Engineer: The target is a VOC family protein from an unclassified Dyella, possibly just one domain of it.

Target sequence: MDVTAYLMFDGRCEEAFQFYERCLGGKIQRLVRYSDMPDCPPEMKQAVGDRIAHVNLKVDGCMLMGSDSGDPQKYPHEGYKGFSVCINSQDVDQAEKVFQALSEQATTITMPLSKTSWSERFGMLVDRYGVEWMVNVDMRG

Starting nanobody: QVQLQESGGGLVQAGGSLRLSCAASGNREVFLVMGWYRQAPGKEREFVAAIAINGYIFYADSVKGRFTISRDNAKNTVYLQMNSLKPEDTAVYYCASFIESYWGQGTQVTVSS

Backbone model:
Amino acid sequence: MDVTAYLMFDGRCEEAFQFYERCLGGKIQRLVRYSDMPDCPPEMKQAVGDRIAHVNLKVDGCMLMGSDSGDPQKYPHEGYKGFSVCINSQDVDQAEKVFQALSEQATTITMPLSKTSWSERFGMLVDRYGVEWMVNVDMRG
Amino acid sequence: QVQLQESGGGLVQAGGSLRLSCAASGNREVFLVMGWYRQAPGKEREFVAAIAINGYIFYADSVKGRFTISRDNAKNTVYLQMNSLKPEDTAVYYCASFIESYWGQGTQVTVSS
Repeated sequence: MDVTAYLMFDGRCEEAFQFYERCLGGKIQRLVRYSDMPDCPPEMKQAVGDRIAHVNLKVDGCMLMGSDSGDPQKYPHEGYKGFSVCINSQDVDQAEKVFQALSEQATTITMPLSKTSWSERFGMLVDRYGVEWMVNVDMRG
Repeated sequence: QVQLQESGGGLVQAGGSLRLSCAASGNREVFLVMGWYRQAPGKEREFVAAIAINGYIFYADSVKGRFTISRDNAKNTVYLQMNSLKPEDTAVYYCASFIESYWGQGTQVTVSS
């Protein structure tokens, strides 16, 4: 059993996951558009455009997934509240590179990446897509 | 290997209802976007409905309000509830996965007047 975040976007899913691929050093393994359906009806193709039905990004042994919501009136995108995606690294240089990359055009740098009394490096940000991140490197003791 | 198996077709009077099922097996990607198509004799195959893993649903205009698509992820099964059936709904109904265009064998639905 494993647990994975599934991020919902409002049309920016492909752009976001390409950004995360660059920032995290992973690989997008699958990207499926709604319009990839066989013989996609013209009215559906017009309605969904390039919206992403599913994408997964593999980073080391973990996976991040996402999609675009299809109907904003039925499933409005209300932003991200009450959670963060946490990146745990054992490598300070990796953590610094990842935090700097995710910070590009970030909405907010909630806490710059720095050493704390309980973490070798800890930082928090809201990225350009509104997704909240924490980056952490545990103390070695 | 991907396998899609439809069931639930049959003969029904106009105004009646049927529920089609599509049991799916294979890799995880088979279940990402699944749907139903239909083909009446002498006509081209047409889209009926689709459902994505994120819950987003699409319907052809001809079935909106009458058909409901749903999925049961625990059983790897997609359903098509067809209400207020009309003779023009008569067709072979095919389950499909949008990944690599996998198709079921089809199940006949016949709506008599």

How does the nanobody sit?

Analyst: The structures and binding effects are all computed rather than measured, so they may be mistaken. Numbering runs sequentially along each chain, without an antibody scheme, and residues are the binder's unless I assign them to the target.

In CDR1, E29 forms a salt bridge with target R30, and L32 rests on target H54. In CDR2, N54 hydrogen-bonds to target Y34 and S67, while Y56 and F58 lie against target Y34 and V48. In CDR3, I99 covers target strand residues R30 and V32. F98 joins framework residues Y37, F47 and W103 around the target loop carrying M37 and P38.

Engineer: What happens with V30S and I99P?

Analyst: V30 in CDR1 has no lasting contact, and I99 meets target R30 and V32. The variant is predicted to bind better and becomes the best design so far. P99 keeps both contacts, S30 grazes target R30, and V33 now reaches target M37. Proline may stiffen CDR3 in a useful shape, but either substitution could be responsible.

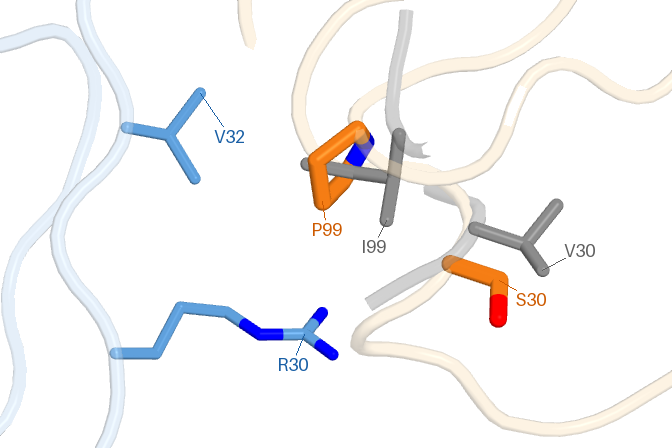
I99P and V30S beside target R30 and V32, with old side chains gray, new ones orange and target residues blue. Throughout, dashed lines are the polar contacts of just the one model drawn; the description keeps to bonds found in a majority of the models.

Engineer: What about adding R28I and F58I?

Analyst: R28 in CDR1 makes no regular contact, while F58 now lies against target helix residues E43 and M44. Computed binding goes down, so neither is kept. I28 stays out of contact, and I58 retains only target M44. The smaller side chain may cover the helix less fully than the ring.

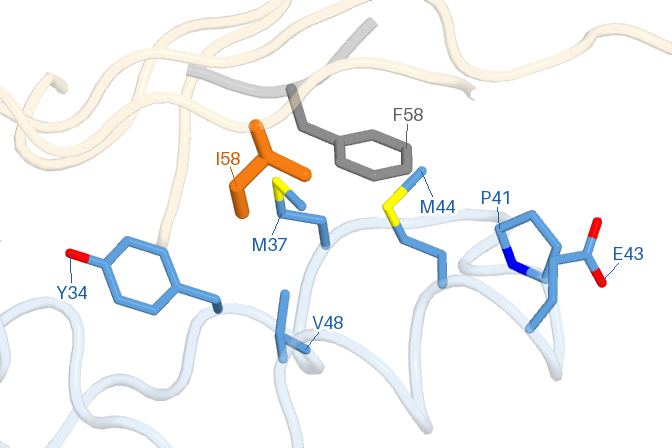
F58I with target Y34, E43, M44 and V48.

Engineer: How do V33L and F98E fare?

Analyst: V33 in CDR1 touches target M37, and F98 touches target M37 and P38. The pair is expected to help, and both carry forward. L33 spreads across target V32, Y34, M37 and A53, while E98 keeps the ring's partners. E29 also gains a hydrogen bond to target N56. Leucine's reach plausibly fills a hydrophobic patch, though its contribution isn't isolated.

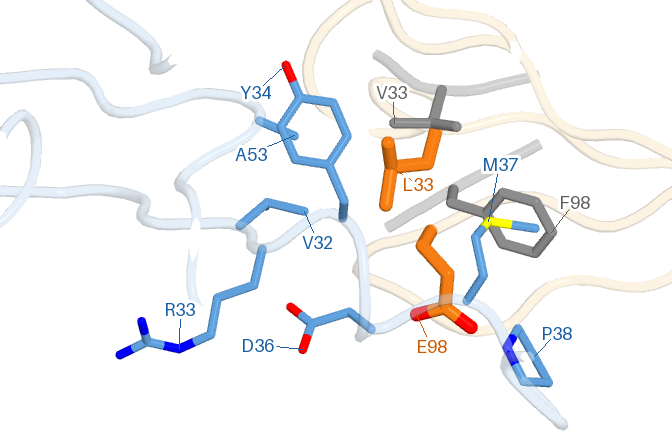
V33L and F98E among target V32, Y34, M37, P38 and A53.

Engineer: And N54S with Y56I, in CDR2?

Analyst: N54 hydrogen-bonds to target Y34 and S67, and Y56 contacts target Y34, V48, G70 and D71. This variant is predicted to bind far worse and is dropped. S54 only brushes target Y6 and Y34, and I56 settles against target Y34, S69 and Y75. Serine may be too short for asparagine's hydrogen bonds, and the isoleucine may add to the cost.

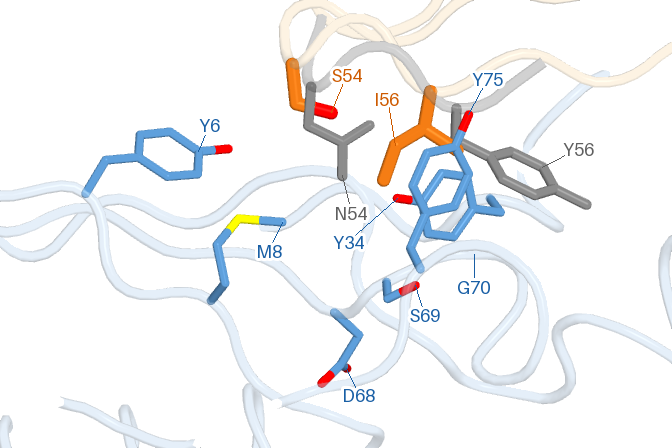
Y56I and N54S near target Y6, Y34, S69 and Y75.

Engineer: What do S30Y and F58L do?

Analyst: S30 has no persistent partner at this point, and F58 leans on target E43 and M44. Together they are computed to be unfavorable, so S30 and F58 stay. Y30 skims target R30, L58 holds only target M44, and E29 loses its bond to target N56. As with isoleucine, leucine may be a poor substitute for the flat ring.

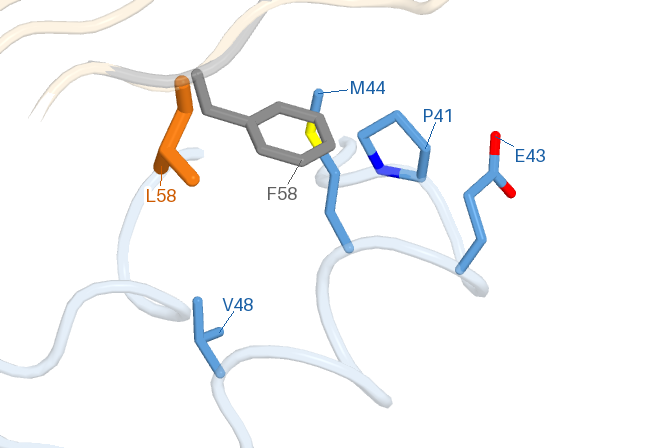
F58L beside target P41, E43, M44 and V48.

Engineer: How about A50K and Y56N?

Analyst: A50 in CDR2 touches target M37, and Y56 still meets target Y34, V48, G70 and D71. The combination is expected to hurt and isn't retained. N56 hydrogen-bonds to target Y34 and the target G70 backbone. K50 contacts target M37, which L33 loses. A long, charged lysine may disturb that hydrophobic spot, but the two effects can't be separated.

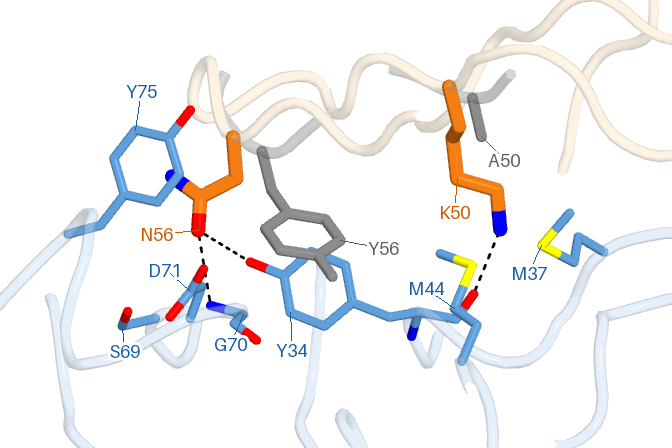
Y56N and A50K with target Y34, M37, G70 and Y75.

Engineer: What about G35L alone?

Analyst: G35, at the end of CDR1, is just within reach of target M37. Computed binding goes down sharply, and glycine stays. L35 presses against that methionine, but L32 loses target R30, L33 loses target V32, and E29 loses its bond to target N56. The added bulk probably shifts CDR1 on the target's strands.

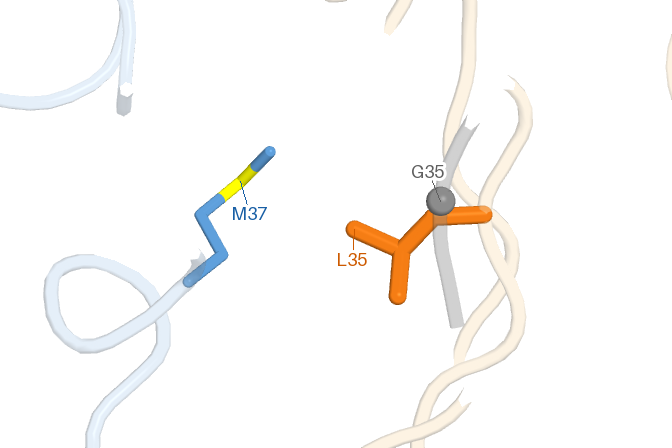
G35L next to target M37.

Engineer: And L32V?

Analyst: L32 lies across target R30, V32 and H54. The substitution is predicted to be advantageous and joins the best design so far. The new valine contacts target V32, A53 and H54, while L33 gives up target A53. A compact hydrophobic side chain seems to fit these strands more comfortably.

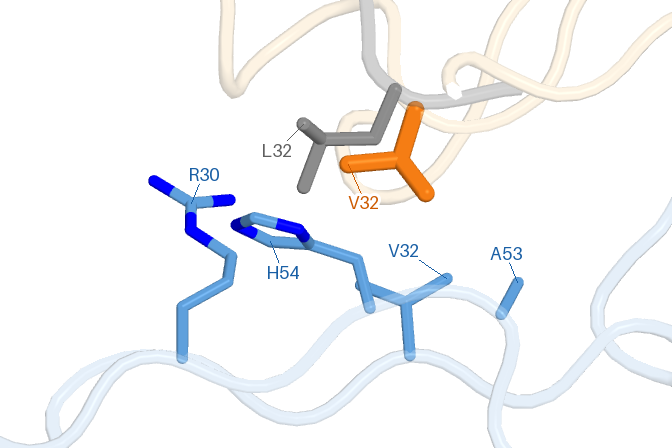
L32V against target R30, V32, A53 and H54.

Engineer: What comes of I53L with Y56G?

Analyst: I53 in CDR2 has a glancing contact with target A53, and Y56 rests on target Y34, V48 and G70. The variant is predicted to bind worse and is set aside. L53 has only a faint contact with target H54, as G56 does with target G70. Removing the tyrosine side chain likely leaves surface uncovered, though I53L may also matter.

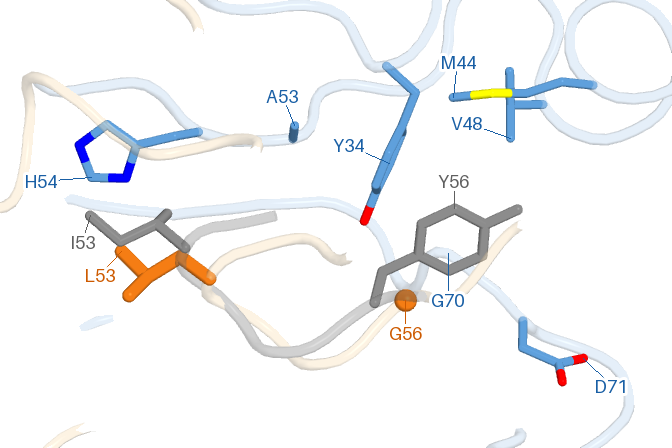
Y56G and I53L near target Y34, V48, A53, H54 and G70.

Engineer: What does Y56I do by itself?

Analyst: Y56 starts from the same contacts, target Y34, V48 and G70. The change is computed to be unfavorable, so tyrosine remains. I56 trades target V48 for target Y75, and F58 moves from target E43 toward target Y34 and V48. A side chain that branches near the backbone and lacks a polar tip may suit this loop edge poorly.

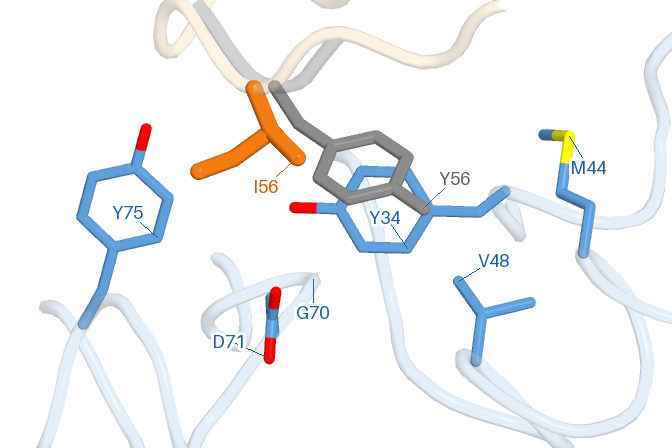
Y56I among target Y34, V48, G70 and Y75.

Engineer: And L33I?

Analyst: L33 currently touches target V32, Y34, D36 and M37. Isoleucine is expected to hurt, and leucine is kept. I33 exchanges target D36 for target A53, and A50 loses target M37. The contacts don't clearly explain the result, but with size unchanged, the position of the branch may matter.

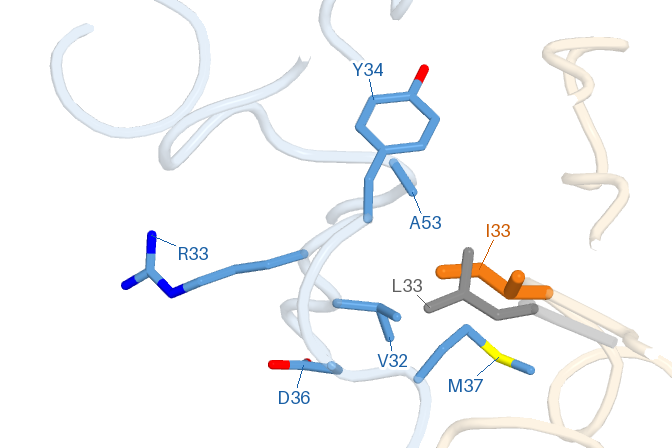
L33I with target V32, Y34, D36, M37 and A53.

Engineer: How do Y56Q and E98I compare?

Analyst: Y56 meets target Y34, V48 and G70, and E98 meets target M37 and P38. Computed binding goes up, and both carry forward. Q56 hydrogen-bonds to target Y34 and the target G70 backbone while lying against target S69 and Y75. The I57 backbone also bonds to target Y75, and I98 contacts target D36 and P38.

Glutamine may satisfy polar groups along the loop, and isoleucine removes a negative charge near target D36. Neither earns sole credit, especially as N56 makes similar bonds in the discarded A50K variant.

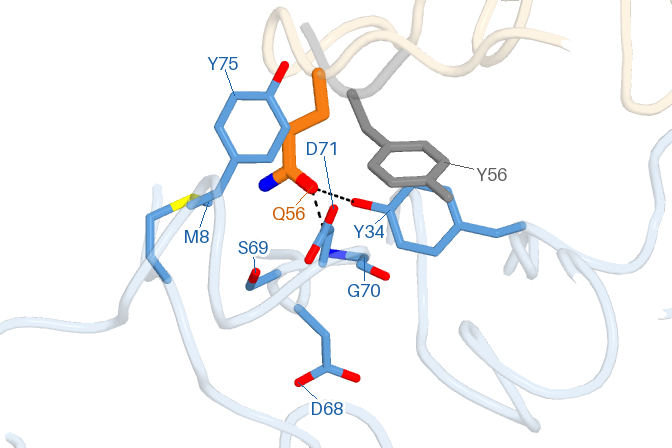
Y56Q beside target Y34, S69, G70 and Y75.

Engineer: What about F58V and E100D?

Analyst: F58 now spans target Y34, M44 and G70, and E100 in CDR3 forms a salt bridge with target R30. The pair is predicted to be very damaging and is rejected. D100 preserves the bridge, whereas V58 reaches only target M44. That points toward the missing ring, although the shorter acid could contribute.

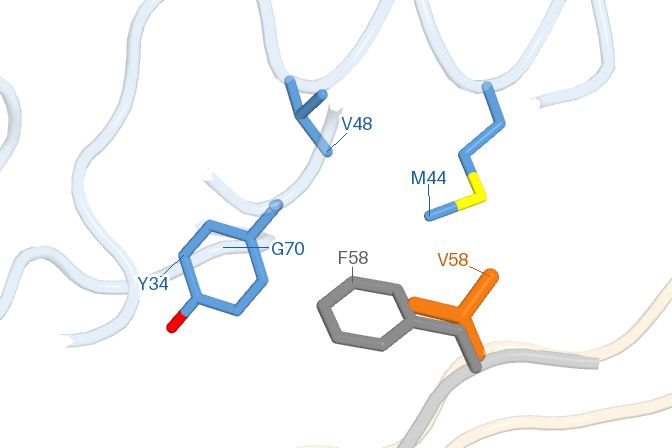
F58V with target Y34, M44, V48 and G70.

Engineer: And L33P with I57V?

Analyst: L33 nestles among target Y34, M37 and A53, and I57 bonds to target Y75 through its backbone. Computed binding falls steeply, so neither is adopted. V57 keeps that bond, but P33 hardly reaches even target A53, and binder V32 loses target V32 and A53. Proline probably distorts CDR1 as well as removing leucine's reach.

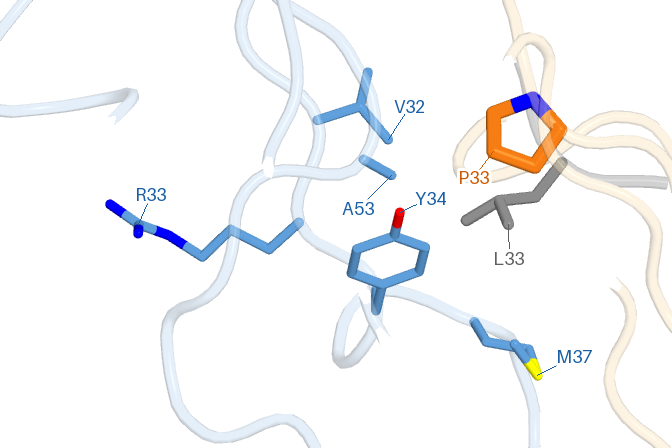
L33P near target V32, Y34, M37 and A53.

Engineer: What happens with V32Q and Q56V?

Analyst: Binder V32 touches target V32, A53 and H54, while Q56 bonds to target Y34 and G70. The variant is predicted to bind much worse, leaving the best design so far unchanged. Q32 gains a hydrogen bond to target H54 but loses its other partners. V56 touches target Y34 and S69 without hydrogen bonds. Both may be mismatches, one polar on a hydrophobic patch and the other nonpolar beside polar groups.

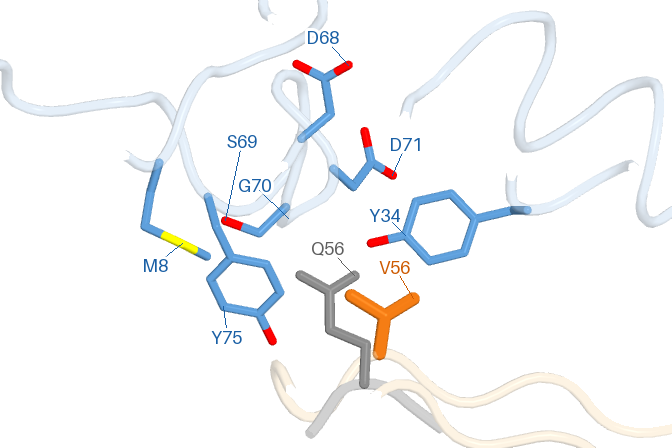
Q56V among target Y34, S69, G70 and Y75.

Engineer: How does V32W fare?

Analyst: The valine again starts against target V32, A53 and H54. Tryptophan is computed to be strongly unfavorable and isn't kept. W32 retains target V32 and H54, but E29 loses both its salt bridge to target R30 and its bond to target N56. The large ring likely pushes neighboring CDR1 residues out of place.

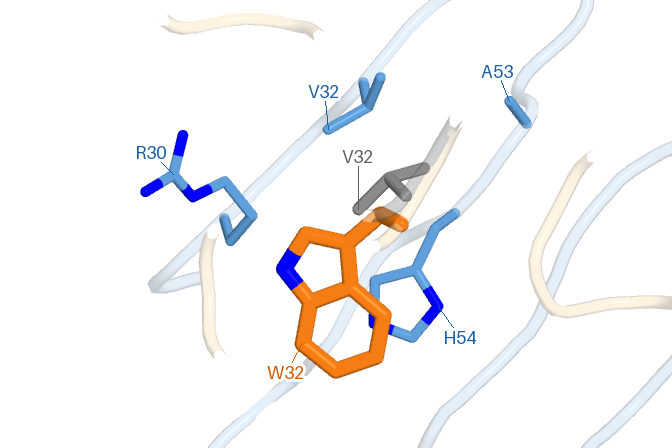
V32W against target R30, V32, A53 and H54.

Engineer: And E29S with L33E?

Analyst: E29 engages target R30 and N56, and L33 contacts target Y34, M37 and A53. These are expected to hurt greatly, and both are discarded. S29 has no stable partner, E33 merely grazes target M37, and binder V32 loses its contacts as F31 moves onto target R30, H54 and M65. CDR1 seems to rearrange, perhaps from losing a salt bridge, bringing charge to a hydrophobic patch, or both.

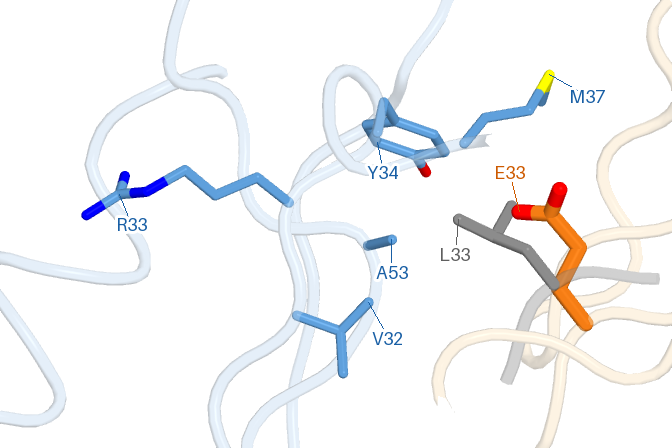
L33E beside target V32, Y34, M37 and A53.

Engineer: Which design is best overall?

Analyst: The one carrying V30S, L32V, V33L, Y56Q, F98I and I99P. It is predicted to bind far better than the start, and its interface is modelled with confidence.

Final sequence: QVQLQESGGGLVQAGGSLRLSCAASGNRESFVLMGWYRQAPGKEREFVAAIAINGQIFYADSVKGRFTISRDNAKNTVYLQMNSLKPEDTAVYYCASIPESYWGQGTQVTVSS

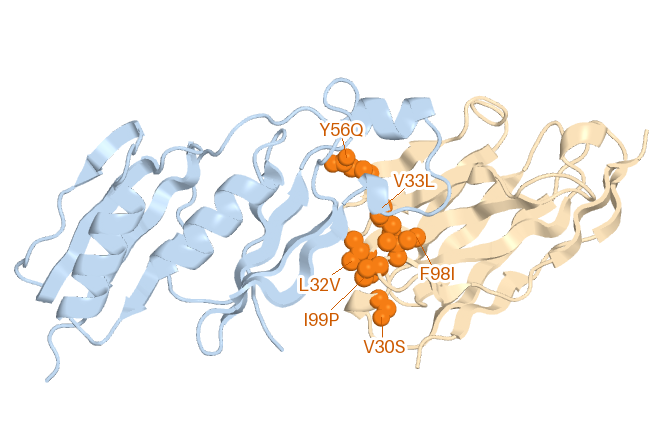
The whole final complex, with the target pale blue, the binder pale orange and side chains that differ from the start as orange spheres.

Engineer: So what does this target want from a binder?

Analyst: The predictions favor closely fitted hydrophobic side chains in CDR1: a compact valine at 32 against target V32, A53 and H54, and leucine at 33 against target Y34 and M37. Beside them, acidic E29 and E100 pair with target R30.

In CDR2, they favor hydrogen-bonding N54 and Q56 around target Y34, and an aromatic F58 over target M44, though the evidence for those three comes from paired substitutions. P99 covers target V32, while I98 and framework Y37, F47 and W103 enclose the target loop around P38. Those framework contacts go untested.

The predictions argue against bulk at 32 or 35, isoleucine at 33 or 56, and, less directly, proline or charge at 33, lysine at 50, and smaller side chains at 29, 54 or 58. They favor preserving CDR1's fit on the target's strands over gaining a contact that disturbs it.